Client: My target is a bacterial YdcH family protein: MPVPHDLLADLHVTADAFQALIDKDQTLHGLHKEYNAKDKEVLAAEKNGTNDAAVTRLRRERLLIKDKIERIIHPPK
My starting antibody Fv, numbered sequentially along each chain, is: VH: EVKLVESGGGLVKPGGSLKLSCAASGFTSSRYPMSWVRQTADKRLEWVASIFSEEIILYSGSVKGRFTISRDIARNILYLQMSSLRSEDTAMYYCARSKFPSYGFDYWGQGTLVTVSA VL: DVVVTQTPLSLPVSLGDQASISCRSSQSLLYLGNDTLLEWYLQKPGQSPKLLIYKASNRHSGVPDRFSGSGSGTDFTLKISRVEAEDLGVYYCFQSEYVPDTFGGGTKLEIK

A model of the two together, with the target as the first chain:
Amino acid sequence: MPVPHDLLADLHVTADAFQALIDKDQTLHGLHKEYNAKDKEVLAAEKNGTNDAAVTRLRRERLLIKDKIERIIHPPK
Amino acid sequence: EVKLVESGGGLVKPGGSLKLSCAASGFTSSRYPMSWVRQTADKRLEWVASIFSEEIILYSGSVKGRFTISRDIARNILYLQMSSLRSEDTAMYYCARSKFPSYGFDYWGQGTLVTVSA
Amino acid sequence: DVVVTQTPLSLPVSLGDQASISCRSSQSLLYLGNDTLLEWYLQKPGQSPKLLIYKASNRHSGVPDRFSGSGSGTDFTLKISRVEAEDLGVYYCFQSEYVPDTFGGGTKLEIK
């Protein structure tokens, strides 16, 4: 069984801190929902033994969403 | 004061296209997540799509690839472009605003009826 | 997909009765811990749905205090302490934690 990817650990934020940011930012809330939906697709593809190219594409899409979240949470100076 | 008015529904053959509009007044729609929700004749409700920003759009699996949600920020209008319509898309289509920051659809329009029939 | 299941499908009552409607989620709706994106809506005949409860237990502005929501995780309940004629219609629960966002099948509150 594929192991769920831990977004909050990757972003270096606590659950309480992330929830507070989502509550103030509709864009961040939408991105978080988008990430969770993509992560579900990745986990399903990994579990089903889907071909390597398809899994790689899904993982890249997930990473792009995470990068957008990271820029909101940790904006460049 | 806050008001949502849908339009553009009608009778369409399978495979056809239709564009729904939702005119918003009393608030700036780009500052809220906006959604389309549909209701079939058996009274079941189905979430269709939400727009959180011009870059963050979510679709139900049943419409992904066939429907496009968008909005005209200057005119305060939300759209749903529907294509490749099927009989299963027959429903009353509601436009809804999400509460911010608390969530929940706090305002709904009256709906516009879409009928997909041969 | 998350399935939310409402029971009962039909709830006949007399005016003044207490009514209770259940919503069960196929997976936990705990959003980052304590905030649960579970709402209740009422659709009266001939009208669009109206928000009653958000985040499982918070009454929307203007909703009478005879309506209360409770629950967390997978099990949620809407209670009406004394049913009035204006409360009749179809009640829906809705989860927006996980895409696709999903409605329950509805519970029709009607007079015995």

Consultant: Every structure and binding change here is computed, not measured.

Client: Is heavy-chain F52V/F100N bad news for binding?

Consultant: Yes, predicted binding suffers badly. Originally, Phe52 in CDR-H2 rests against target His29 and Gly30, and Phe100 in CDR-H3 against Lys24, Asp25 and Gln26. Losing both rings probably removes too much surface, and the mutant has no reliable placement.

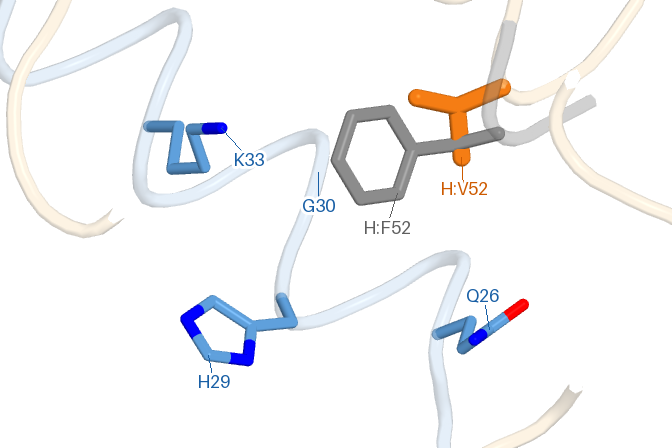
Heavy-chain F52V near target Gln26, His29 and Gly30, with the old side chain gray, the new orange and the target blue. Only one of the repeated predictions is pictured each time, with dashes for its possible hydrogen bonds; the text goes by what most predictions agree on, which may be fewer bonds.

Client: Does heavy-chain I56Y/F100I bind more tightly than the starting design?

Consultant: No, far less tightly, by prediction. Ile56 in CDR-H2 fits against target Thr27, Gly30 and Leu31. Tyrosine may crowd that spot, or Phe100's ring may be missed, but the modelled complex is too uncertain to say.

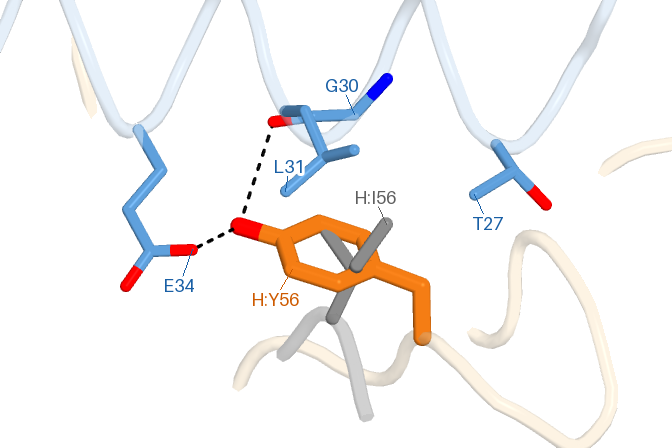
Heavy-chain I56Y near target Thr27, Gly30 and Leu31.

Client: Would ordering heavy-chain S29F/R31K give me a better binder?

Consultant: No, expect an equivalent one. In CDR-H1, position 29 makes no lasting contact and position 31 only grazes target Gln26, before and after. The starting design remains the current lead.

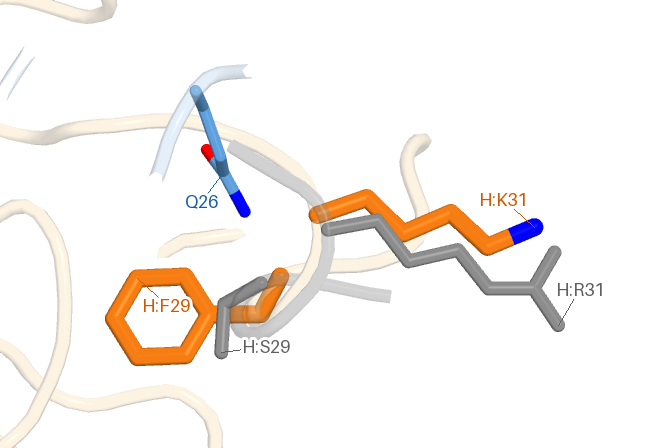
Heavy-chain S29F/R31K near target Gln26.

Client: Is heavy-chain L58Q with light-chain L37S bad news?

Consultant: Yes, computed binding suffers. Leu58 in CDR-H2 lies against target Lys33 and Glu34; glutamine trades that for a hydrogen bond to Gly30's backbone. In CDR-L1, serine loses Leu37's faint touch on target His29. Lost nonpolar contact may be the cost.

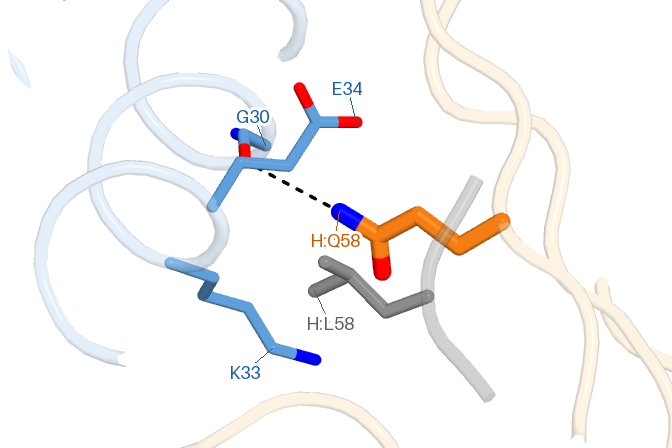
Heavy-chain L58Q near target Gly30, Lys33 and Glu34.

Client: Does heavy-chain F52Y bind more tightly than the current lead?

Consultant: Yes, it is predicted to. Tyrosine keeps the backbone hydrogen bond to target Gln26 and the ring contact with His29 and Gly30. It adds a hydrogen bond to Lys33, whose amine suits a hydroxyl, which likely explains the gain. This becomes the current lead.

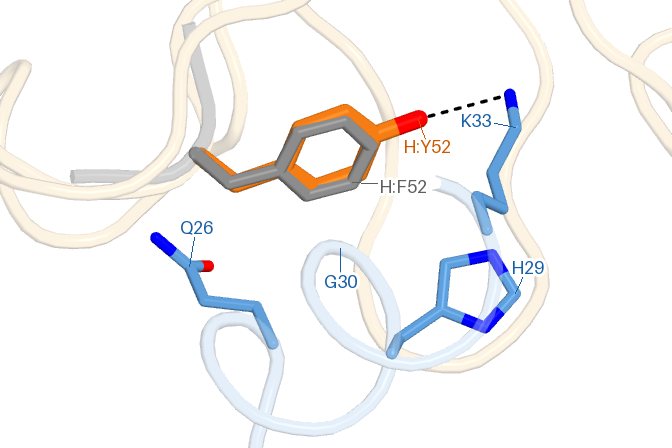
Heavy-chain F52Y near target His29, Gly30 and Lys33.

Client: Would ordering heavy-chain P33S with light-chain L37Y get me a better binder?

Consultant: Yes, a better one in the model. In CDR-H1, Pro33 leans on target Gln26, whereas serine makes a backbone hydrogen bond to it. Light-chain Tyr37 reaches further than leucine and hydrogen-bonds to target Gln19. Either could be responsible, and both join the current lead.

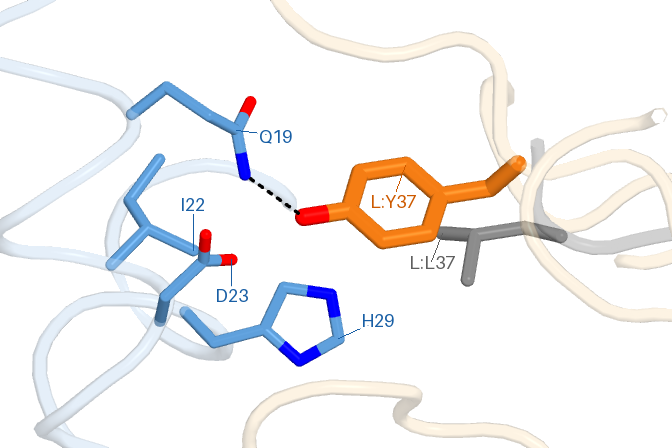
Light-chain L37Y near target Gln19 and His29.

Client: Is heavy-chain S33D/Y52K bad news?

Consultant: Yes, predicted binding drops sharply, with no trustworthy pose. Ser33 bonds to target Gln26, and Tyr52 to Lys33. The new lysine would put a like charge near target Lys33, and aspartate may be costly to bury.

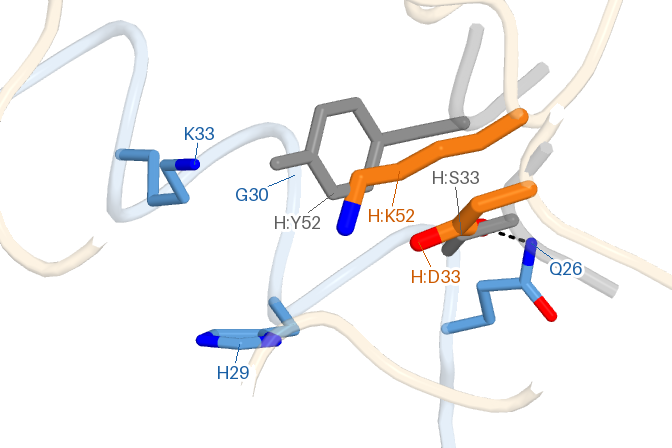
Heavy-chain S33D/Y52K near target Gln26 and Lys33.

Client: Does heavy-chain Y103L with light-chain D101G bind more tightly?

Consultant: No, it is modelled as far weaker, without a dependable placement. Tyr103 in CDR-H3 hydrogen-bonds to the target backbone at Ile22, Asp25 and Gln26, and Asp101 in CDR-L3 forms a salt bridge with target Lys33. Neither replacement side chain can do those jobs.

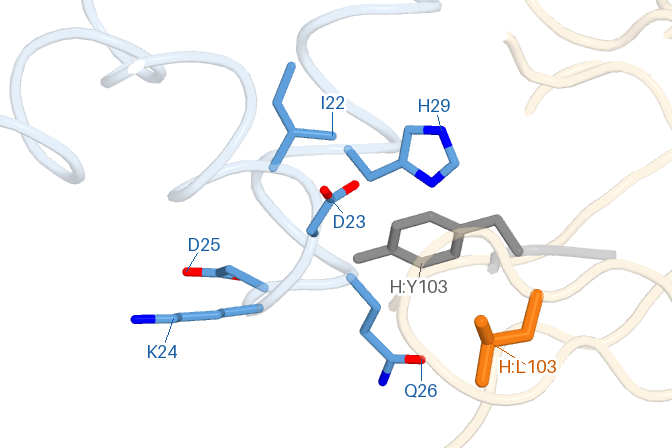
Heavy-chain Y103L near target Ile22, Asp25 and Gln26.

Client: Would heavy-chain S33R with light-chain Y37R be a better order?

Consultant: No, expect a much worse binder. Heavy-chain Arg33 keeps the backbone bond to target Gln26 but brings positive charge near Lys33. Light-chain Arg37 bonds to target His29 instead of Gln19. Both the repulsion and the lost bond could hurt.

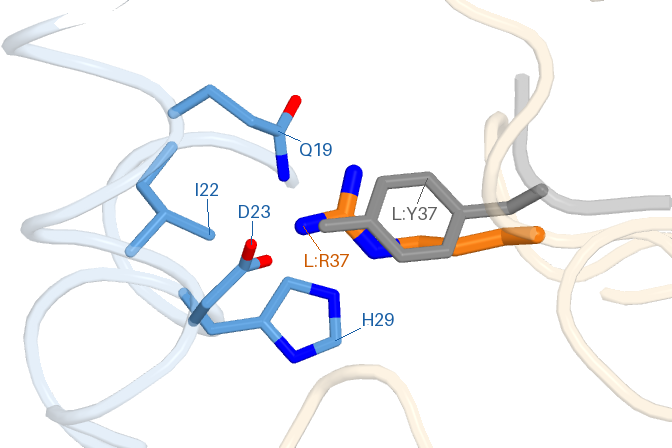
Light-chain Y37R near target Gln19 and His29.

Client: Is light-chain Y37F bad news?

Consultant: Yes, computed binding suffers greatly. Phenylalanine settles against target His29 but cannot hydrogen-bond to Gln19. Only the hydroxyl is removed, so that bond appears very important.

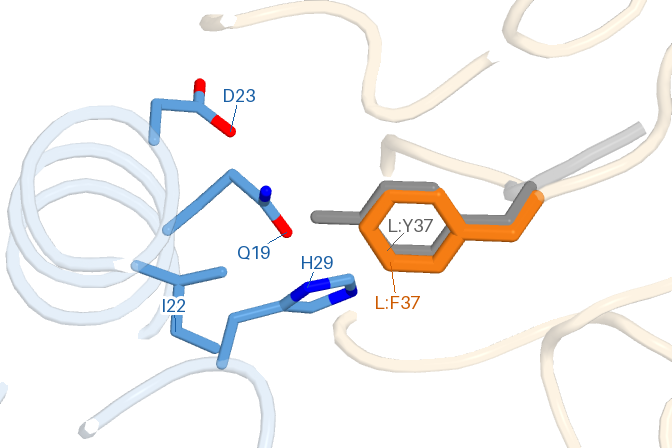
Light-chain Y37F near target Gln19 and His29.

Client: Does heavy-chain I56V with light-chain L32I bind more tightly?

Consultant: Yes, more tightly, by prediction. Val56 keeps target Gly30 and Leu31, while heavy-chain Ser53 takes over Thr27. In CDR-L1, Leu32 presses on target Leu7 and Leu8, whereas isoleucine merely brushes Leu8 and Ala15. The contacts don't explain the gain. Both changes enter the current lead.

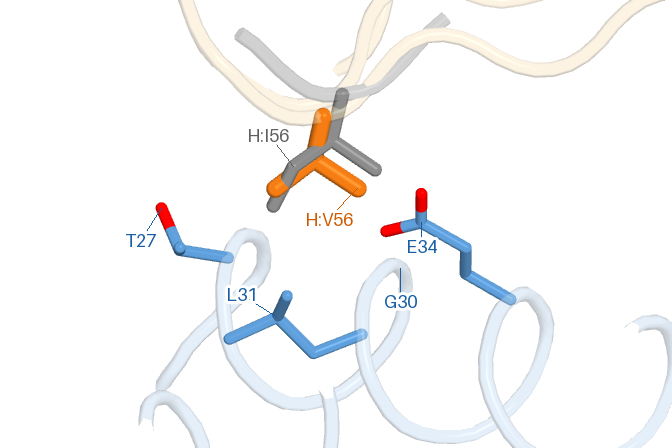
Heavy-chain I56V near target Thr27, Gly30 and Leu31.

Client: Would ordering heavy-chain L58F give me a better binder?

Consultant: No, a worse one in the model. The ring adds target Gly30 to leucine's Lys33 and Glu34 contacts, but light-chain Val99 loses Lys33. The bulk may disturb neighboring loops.

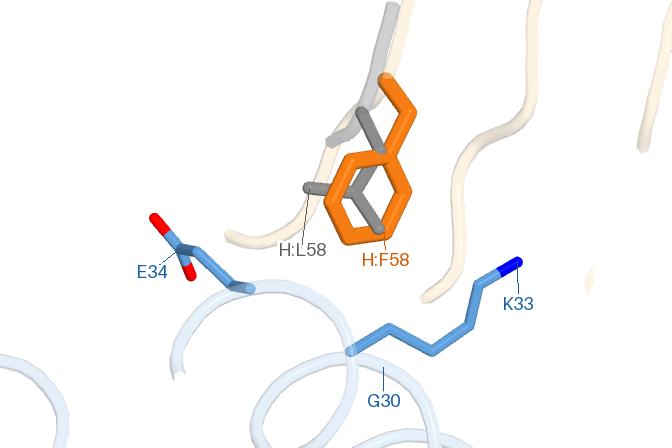
Heavy-chain L58F near target Gly30, Lys33 and Glu34.

Client: Is light-chain G33F bad news?

Consultant: Yes, predicted binding falls. This CDR-L1 glycine only skims the target, while phenylalanine nestles against target Leu8, Ala15, Phe18 and His32. However, heavy-chain Tyr103 loses its packing on Ile22 and its bond to Asp25, so filling this space may unseat CDR-H3.

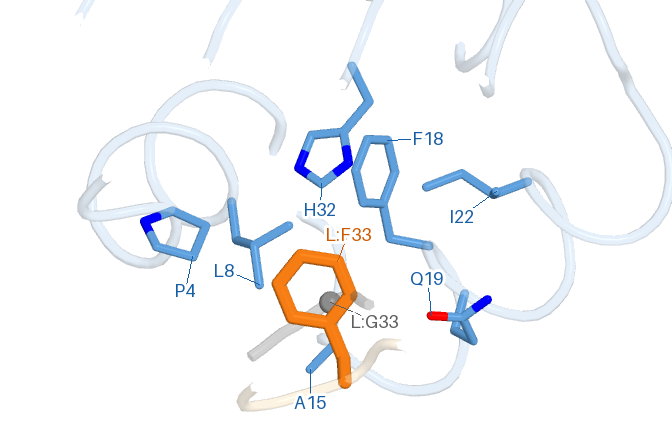
Light-chain G33F near target Leu8, Ala15, Phe18 and His32.

Client: Does heavy-chain S30A with light-chain Y37R bind more tightly?

Consultant: No, less tightly, as computed. In CDR-H1, Ala30 preserves serine's backbone bond to target Gln26. Arg37 again bonds to His29 and gives up Gln19, making it the likelier cause.

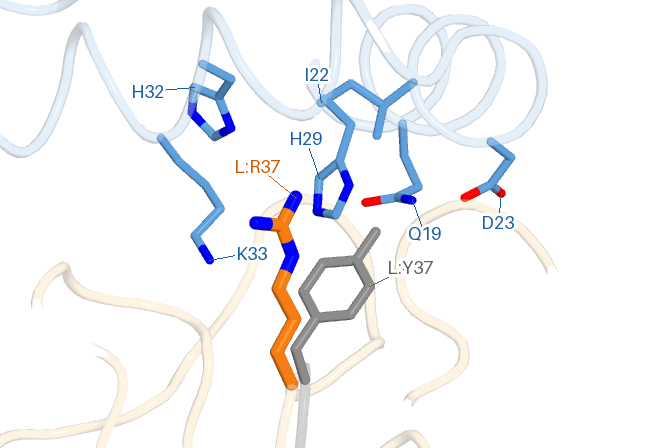
Light-chain Y37R near target Gln19, His29 and Lys33.

Client: Would ordering light-chain I32T/Y37F get me a better binder?

Consultant: No, expect a far worse one. Thr32 grazes target His32 instead of Leu8 and Ala15. Phe37 keeps His29 but loses the Gln19 bond, which, judging by the earlier Y37F mutant, could account for the drop.

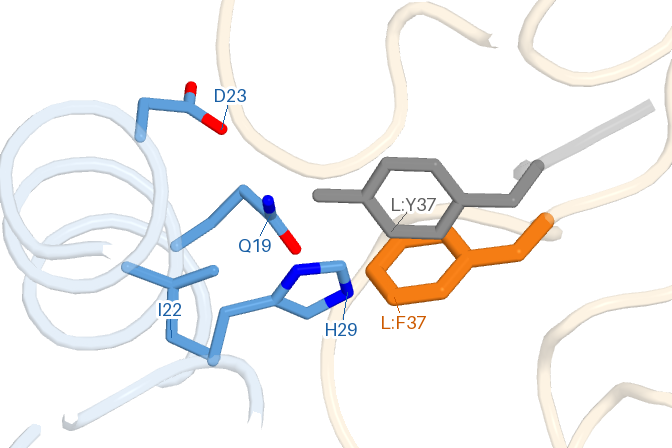
Light-chain Y37F near target Gln19 and His29.

Client: Is heavy-chain Y52L with light-chain Y37L bad news?

Consultant: Yes, modelled binding suffers severely, and the antibody shifts position. Leu52 retains only target Gly30, losing Gln26, His29 and Lys33. Leu37 loses Gln19 and hardly reaches His29. Nonpolar bulk seems a poor substitute for rings that also hydrogen-bond.

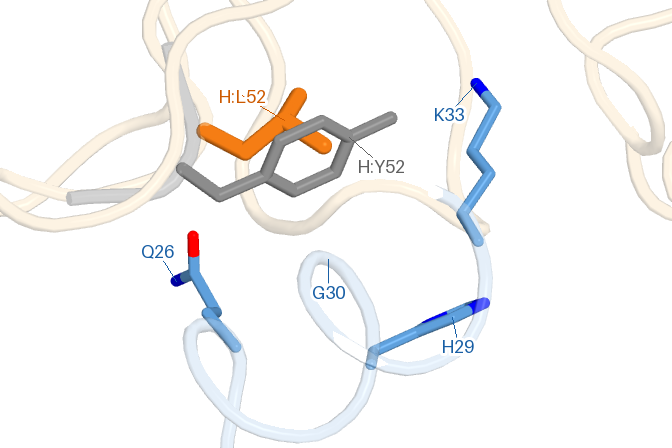
Heavy-chain Y52L near target Gln26, His29, Gly30 and Lys33.

Client: Which design is best overall?

Consultant: The one with heavy-chain P33S/F52Y/I56V and light-chain L32I/L37Y. It is predicted to bind far better than the start, with a confidently modelled interface: VH: EVKLVESGGGLVKPGGSLKLSCAASGFTSSRYSMSWVRQTADKRLEWVASIYSEEVILYSGSVKGRFTISRDIARNILYLQMSSLRSEDTAMYYCARSKFPSYGFDYWGQGTLVTVSA VL: DVVVTQTPLSLPVSLGDQASISCRSSQSLLYIGNDTYLEWYLQKPGQSPKLLIYKASNRHSGVPDRFSGSGSGTDFTLKISRVEAEDLGVYYCFQSEYVPDTFGGGTKLEIK

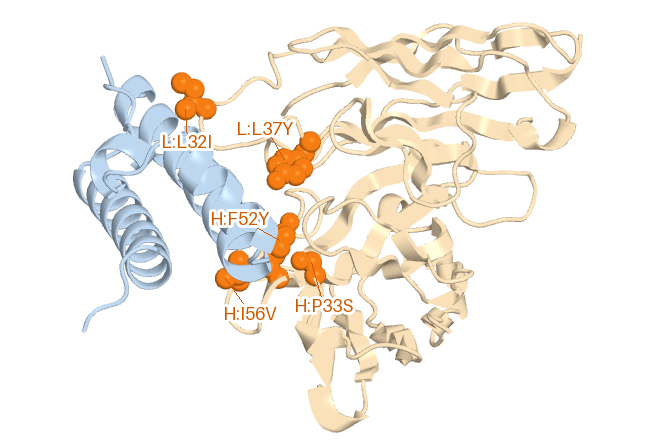
The final complex, with the target pale blue, the binder pale orange and changed side chains as orange spheres.

Client: What does this target want from a binder?

Consultant: The predictions favor rings with hydrogen-bonding tips, most clearly heavy-chain Tyr52 for target Lys33 and light-chain Tyr37 for target Gln19. They also favor keeping CDR-H1's backbone bonds to target Gln26, heavy-chain Phe100 and Tyr103 along target Ile22 to Gln26, and light-chain Asp101 opposite target Lys33, though those three residues change only in paired mutants.

Modest aliphatic side chains suit heavy-chain 56 and 58 and light-chain 32. The predictions argue against large rings at heavy-chain 58 or light-chain 33, against losing either the Tyr52 or Tyr37 hydroxyl and, more tentatively, against positive charge near target Lys33.